# Side-chain swaps in a nanobody against SETD9

The target is human SET domain-containing protein 9 (SETD9).

Target sequence: MPGRLLRGLWQRWRRYKYRFVPWIALNLSHNPRTLRYVPEESKDKVISDEDVLGTLLKVFQALFLNDFNKQSEILSMLPESVKSKYQDLLAVEHQGVKLLENRHQQQSTFKPEEILYKTLGFSVAQATSSLISAGKGVFVTKGLVPKGAVVSMYPGTVYQKYEPIFFQSIGNPFIFRCLDGVLIDGNDKGISKVVYRSCNGRDRLGPLKMSDSTWLTSEIHNPLAVGQYVNNCSNDRAANVCYQEFDVPAVFPIELKQYLPNIAYSYDKQSPLRCVVLVALRDINQGEELFSNYYTIVS

Starting nanobody, numbered sequentially along the chain: QVQLQESGGGLVQPGGSLRLSCAASGFRFSYEGMNWVRQAPEKGLEWVSVITSSGGDTYYKDSVKGRFTVSRDNAKNTLYLQMNSLKPEDAAQYYCAKYTSDSDRFDYRGQGTQVTVSS

The two are predicted to dock like this:
Amino acid sequence: MPGRLLRGLWQRWRRYKYRFVPWIALNLSHNPRTLRYVPEESKDKVISDEDVLGTLLKVFQALFLNDFNKQSEILSMLPESVKSKYQDLLAVEHQGVKLLENRHQQQSTFKPEEILYKTLGFSVAQATSSLISAGKGVFVTKGLVPKGAVVSMYPGTVYQKYEPIFFQSIGNPFIFRCLDGVLIDGNDKGISKVVYRSCNGRDRLGPLKMSDSTWLTSEIHNPLAVGQYVNNCSNDRAANVCYQEFDVPAVFPIELKQYLPNIAYSYDKQSPLRCVVLVALRDINQGEELFSNYYTIVS
Amino acid sequence: QVQLQESGGGLVQPGGSLRLSCAASGFRFSYEGMNWVRQAPEKGLEWVSVITSSGGDTYYKDSVKGRFTVSRDNAKNTLYLQMNSLKPEDAAQYYCAKYTSDSDRFDYRGQGTQVTVSS
Repeated sequence: MPGRLLRGLWQRWRRYKYRFVPWIALNLSHNPRTLRYVPEESKDKVISDEDVLGTLLKVFQALFLNDFNKQSEILSMLPESVKSKYQDLLAVEHQGVKLLENRHQQQSTFKPEEILYKTLGFSVAQATSSLISAGKGVFVTKGLVPKGAVVSMYPGTVYQKYEPIFFQSIGNPFIFRCLDGVLIDGNDKGISKVVYRSCNGRDRLGPLKMSDSTWLTSEIHNPLAVGQYVNNCSNDRAANVCYQEFDVPAVFPIELKQYLPNIAYSYDKQSPLRCVVLVALRDINQGEELFSNYYTIVS
Repeated sequence: QVQLQESGGGLVQPGGSLRLSCAASGFRFSYEGMNWVRQAPEKGLEWVSVITSSGGDTYYKDSVKGRFTVSRDNAKNTLYLQMNSLKPEDAAQYYCAKYTSDSDRFDYRGQGTQVTVSS
């Protein structure tokens, strides 16, 4: 039998081995201890995919219109089928109606968190966690989050099953594992940041970005894209959000893709882009910290 | 190392045509969307066109739609721009370009090729 010291080293190895082993090998093994299982019969989906899509479109549409002068230049390069959706707004902006001259430039852009509040009735932001030594957390900063609301999104580069995630997996606590083995790397530093930016540059259509990269910076344009900092629940802190997986449909408006905080690692367009949203399990009051009911397993 | 080399520019009269080429090396050309940009004297860099990595989708600045056609040959690592019905305002140094990050500026471009339109 191994001694107390050897047993301690063995348990430490078991806890950390997956931080030093490429995730592609772990996906191939299907080892249950490397997965967090939610049975198929569970109520993981608090709301329908249609409700998730509707919420994202509502928020992204509001963000798009908030800076319409910039977006009108982008629209000019897009097909008429896209431009026709904004035809009335383009006509009003072009005419410069005299009745609106007293606005005194009140059409200035609002901050993204203000748009979130005006659109959903609440706002969220990163701040120092209420948990000792947890670092950052995510808080409801304004308003009330109703049960079933989409509160946040998990940002990052999306890896299909069997795609390589080598050096970015080492010591990386921001890897989210989907039920089917898809991985999302939500780390906003180091190699993970470089990979995300490279993929975003690869897929960019001239002035139109095909994903949001501002979650990697101090000035976030999509205020939902803070989900990688939501801490896990504990015995002392009950979960108030869950993760819900969502595949972006093919009909997603091209002009709104710039707010998706996810991008596929592969240039191959054979699979839908996976996103993960955080959904409220109950009403969440202003000032409360968000805690999730799932873990990313690293041990 | 990324290398981009443009060619095919020249002097044409209004209404004339030119075909620009861009030879690419030092990266996996077939994985990347590619852009044409241009710079006229005393003006900033202006985006003209983009083509997706597969060549399946193309987009153009409004002022060149219907006159310019971007294409690519992934087997030859070459990007093309067919410019028809050229106007004096199209006169510029033309560059092929790619992003390697999400910055608002192109990270790589070639030396360019001059297009001059004069009556």

All structures here are computed, and every effect on binding is judged from those models rather than measured.

## 1. Asn35Asp and Tyr99Ala

The binder's Asn35, in CDR1, grazes target Gly206. Its Tyr99, in CDR3, rests against target Gly201, Arg204 and Gly206 and hydrogen-bonds to the Gly206 backbone. Do Asn35Asp and Tyr99Ala together improve recognition of the target?

Result: No, predicted recognition worsens sharply. The model finds no reliable pose, and we cannot apportion the loss between the swaps. The starting design remains the running best.

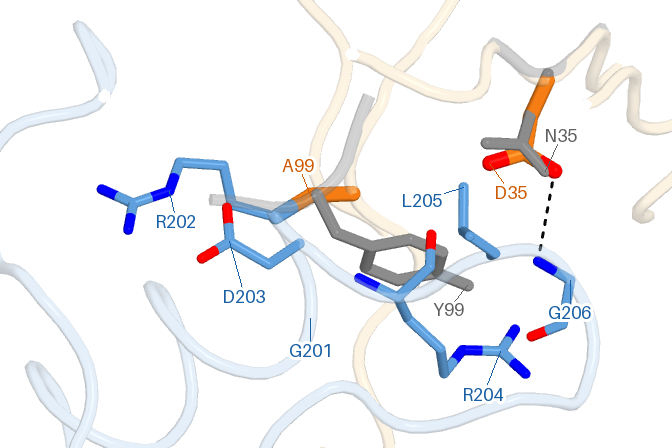
Asn35Asp and Tyr99Ala near target residues Gly201 to Gly206 (blue), with old side chains (gray) overlaid on the new pose and its side chains (orange). These views use one predicted model apiece and draw its polar contacts as dashes; only those that persist from model to model count as bonds in the text.

## 2. Glu32Leu

In CDR1, Glu32 only brushes target Arg202. Would you label Glu32Leu a gain, a loss or neutral for binding?

Result: Neutral, as modelled. Leucine lies against Arg202, but contacts elsewhere both form and break, perhaps cancelling out. We keep glutamate.

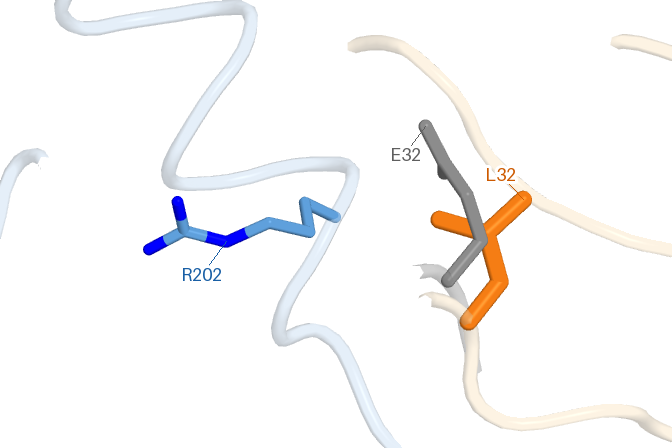
Glu32Leu beside target Arg202.

## 3. Asp102Gln

Asp102, in CDR3, contacts target Arg197, Asn200 and Ser213. It makes a salt bridge with Arg197, a hydrogen bond to Ser213 and a backbone hydrogen bond to target Lys209. How is binding affected by Asp102Gln?

Result: Probably negatively, by prediction. Glutamine manages only a hydrogen bond to Arg197, suggesting that a negative charge suits this basic patch. Aspartate stays.

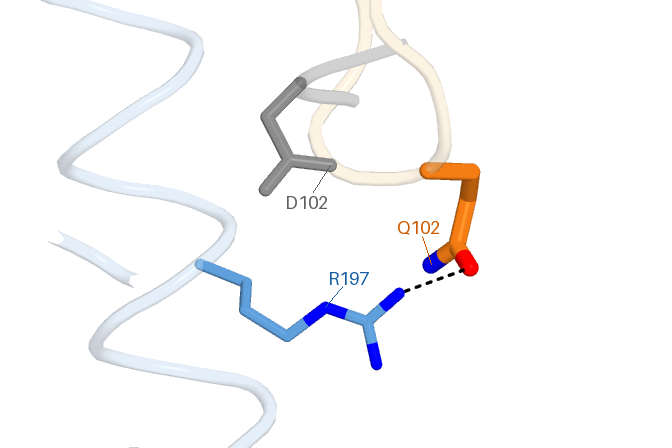
Asp102Gln near target Arg197, with the old binder overlaid on the new pose.

## 4. Asn35Ser

Return to binder Asn35 and its faint contact with target Gly206. How does Asn35Ser compare with the running best in affinity?

Result: Its predicted affinity falls far short, so asparagine stays. No dependable pose emerges, and so light an original contact does not explain the loss.

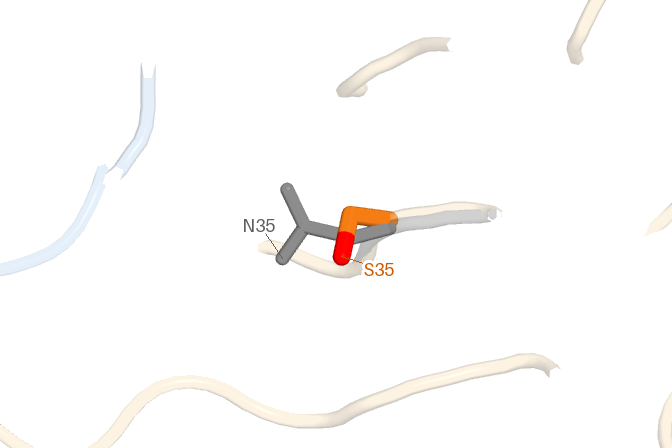
Asn35Ser, with the old binder overlaid on the new pose.

## 5. Glu32Trp

Binder Glu32 still scarcely reaches target Arg202. Does Glu32Trp confer improved recognition?

Result: Yes, predicted recognition improves greatly, and this candidate becomes the running best. Tryptophan settles against target Gly201 and Arg202. Its broad ring plausibly covers the exposed backbone at glycine as well as the arginine, whereas leucine engages only the arginine.

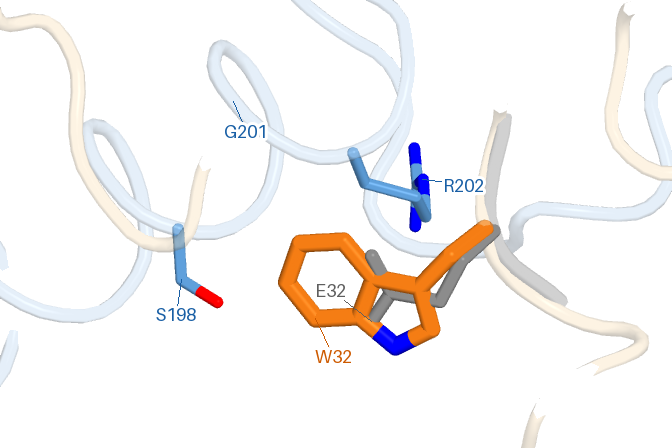
Glu32Trp with target Ser198, Gly201 and Arg202.

## 6. Trp32Gly

Binder Trp32 now covers target Gly201 and Arg202. Is Trp32Gly a gain, a loss or neutral?

Result: A predicted loss. Glycine hardly meets Arg202, and neighbouring binder Gly33 loses its backbone hydrogen bond to that residue. The ring may therefore both supply contact surface and steady the loop. We keep tryptophan.

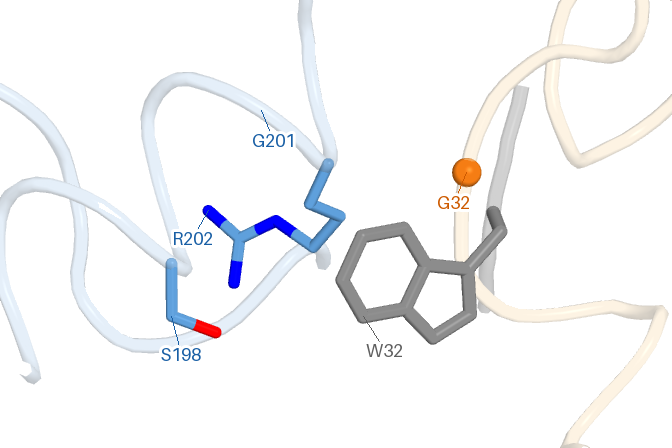
Trp32Gly with target Ser198, Gly201 and Arg202.

## 7. Val50His

In CDR2, Val50 leans on target Leu205. What does Val50His do to binding?

Result: It weakens predicted binding, so valine stays. Histidine touches target Leu205 and Gly206 and hydrogen-bonds to the Gly206 backbone. However, binder Trp47 loses contact with Gly206, and binder Gly33 loses its bond to target Arg202. The larger side chain may nudge the interface out of register.

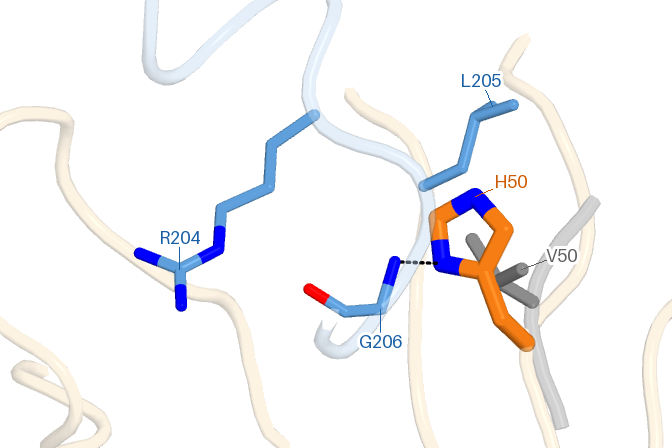
Val50His with target Arg204, Leu205 and Gly206.

## 8. Val50Ser

Consider again the hydrophobic contact between binder Val50 and target Leu205. Where would you place Val50Ser against the running best in affinity?

Result: The two match closely in the prediction, and we keep valine. Serine retains the Leu205 contact and hydrogen-bonds to the target's Gly206 backbone, while framework contacts with target Ser76 disappear. The new bond may merely repay the cost of taking a hydroxyl out of water.

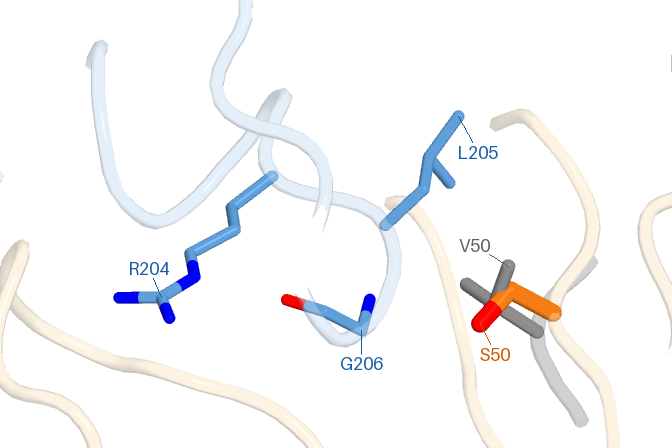
Val50Ser with target Arg204, Leu205 and Gly206.

## 9. Val50Ala

Binder Val50 still presents a branched side chain to target Leu205. Does Val50Ala improve recognition?

Result: Yes, predicted recognition improves slightly, giving a new running best. Alanine still reaches Leu205, and binder Thr52 joins it, among other small shifts. Set beside histidine and serine, this suggests a site best suited to something small and nonpolar.

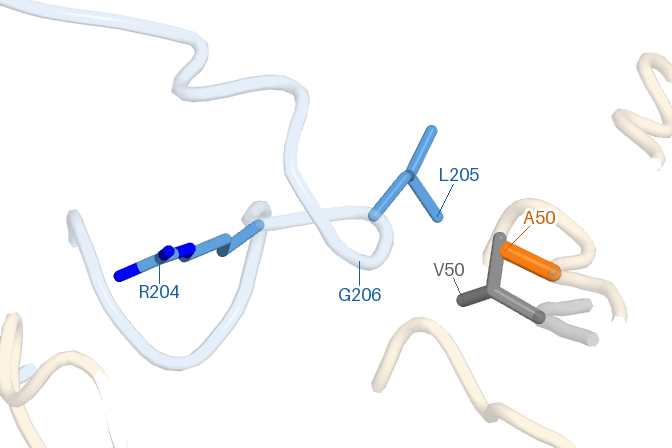
Val50Ala with target Arg204, Leu205 and Gly206.

## 10. Asp104Gln

Asp104, in CDR3, forms salt bridges with target Arg204 and Lys209. Which label fits Asp104Gln: gain, loss or neutral?

Result: Neutral for computed binding, so aspartate stays. Glutamine holds no consistent target contact, although binder Tyr99 gains a hydrogen bond to Arg204. Such adjustments may compensate, or the bridges may add little, as often happens where water competes for charges.

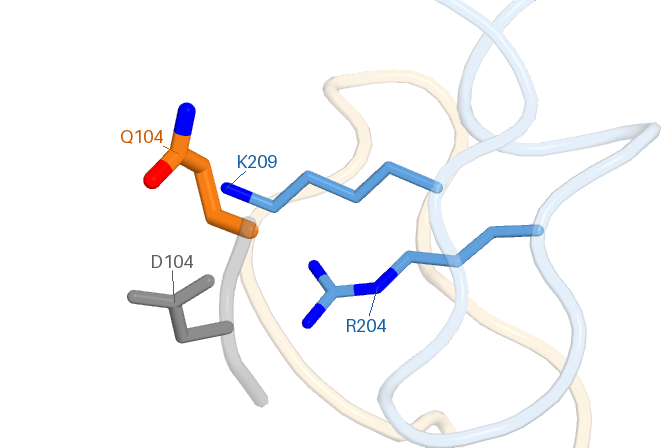
Asp104Gln with target Arg204 and Lys209.

## 11. Gly33Asn

Gly33, in CDR1, hydrogen-bonds to target Arg202, backbone to backbone. How is binding affected by Gly33Asn?

Result: Positively, in the model, and this candidate becomes the running best. Asparagine preserves that bond, adds one to the backbone of target Asp203, and nestles against Asp203 and Leu205. Its amide seems to fill unused space while finding a polar partner.

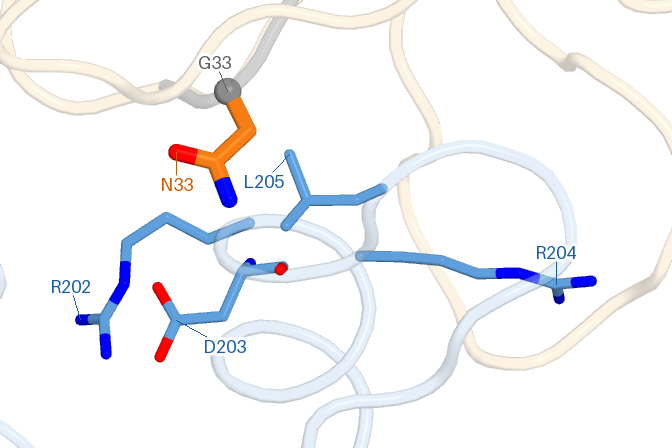
Gly33Asn with target Arg202, Asp203, Arg204 and Leu205.

## 12. Tyr99Gln

Binder Tyr99 spans target Gly201, Arg204 and Gly206, hydrogen-bonding to the Gly206 backbone. How does the affinity of Tyr99Gln compare with that of the running best?

Result: It is predicted to fall short, so tyrosine stays. Glutamine keeps the bond and the Arg204 and Gly206 contacts, but misses Gly201. The aromatic ring's breadth and rigidity probably matter beyond the hydrogen bond.

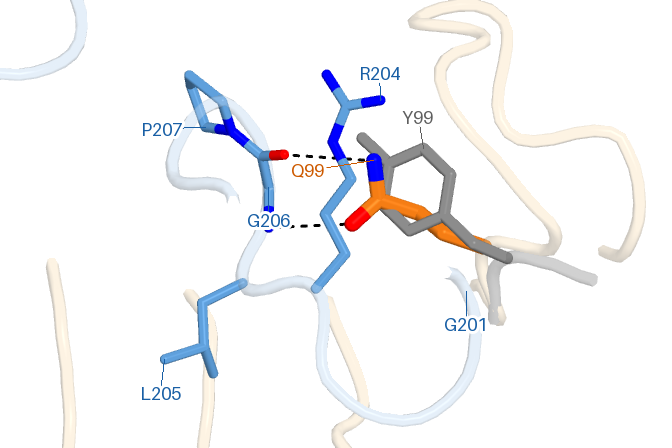
Tyr99Gln with target Gly201 and Arg204 to Pro207.

## 13. Asn35Ser

In the current running best, binder Asn35 hydrogen-bonds to the backbone of target Gly206. Does Asn35Ser improve recognition in this setting?

Result: No, predicted recognition worsens, and we keep asparagine. Serine only skims Gly206, apparently too short to make the bond. The loss is milder than in candidate 4, perhaps because the intervening swaps help hold the pose.

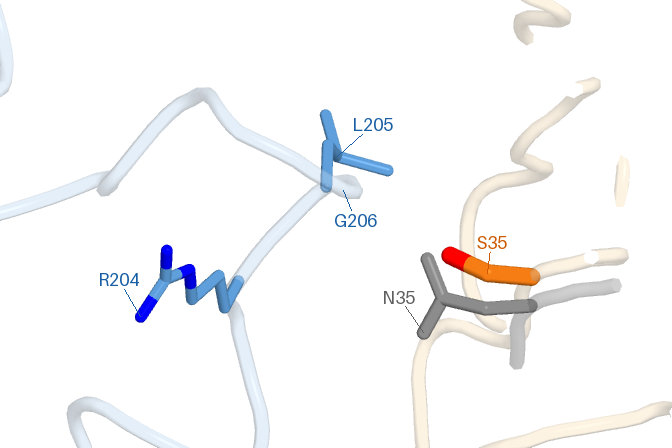
Asn35Ser with target Arg204, Leu205 and Gly206.

## 14. Asn33Leu

Binder Asn33 hydrogen-bonds to the backbones of target Arg202 and Asp203, and sits against Asp203 and Leu205. Would you call Asn33Leu a gain, a loss or neutral?

Result: A large predicted loss, so asparagine stays. Leucine keeps the Arg202 bond and touches Asp203, but loses the Asp203 bond and the Leu205 contact. Binder Ala50 and Thr52 also part from Leu205. Since even glycine is tolerated here, the likely problem is bulk that cannot satisfy the target's polar backbone.

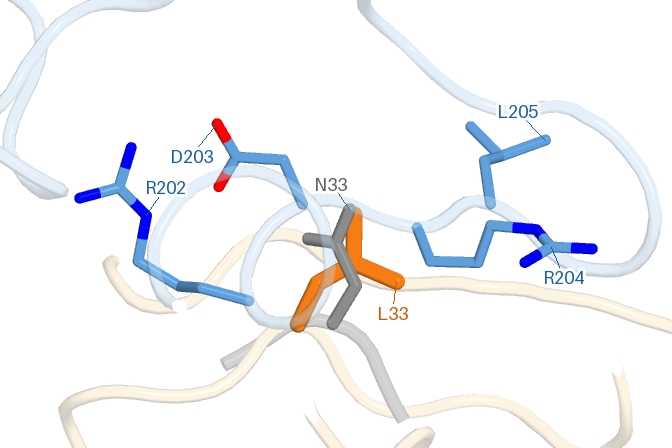
Asn33Leu with target Arg202, Asp203, Arg204 and Leu205.

## What does SETD9 want from a binder?

The best design overall is candidate 11, carrying Glu32Trp, Gly33Asn and Val50Ala. Its interface is confidently modelled, and its predicted binding is far better than the starting design's.

Final sequence: QVQLQESGGGLVQPGGSLRLSCAASGFRFSYWNMNWVRQAPEKGLEWVSAITSSGGDTYYKDSVKGRFTVSRDNAKNTLYLQMNSLKPEDAAQYYCAKYTSDSDRFDYRGQGTQVTVSS

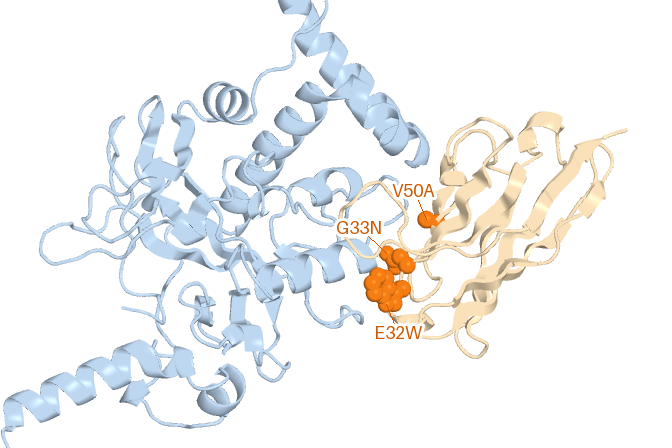
The final complex, with the target pale blue, the binder pale orange and the side chains that differ from the start as orange spheres.

The predictions favor a close fit along target Gly201 to Gly206. On the binder, that means broad aromatics at 32 and 99, asparagines at 33 and 35 to hydrogen-bond to the target backbone, and, more modestly, a small nonpolar residue at 50. Aspartate is probably preferred at 102, near target Arg197 and Ser213, while the charge at 104 appears dispensable. Binder Trp47 and Tyr59 extend the interface over target Met77, though no swap tests them.

The predictions argue against stripping the ring from binder position 32 or 99, placing leucine at 33, shortening 35 to serine, or crowding 50 with histidine.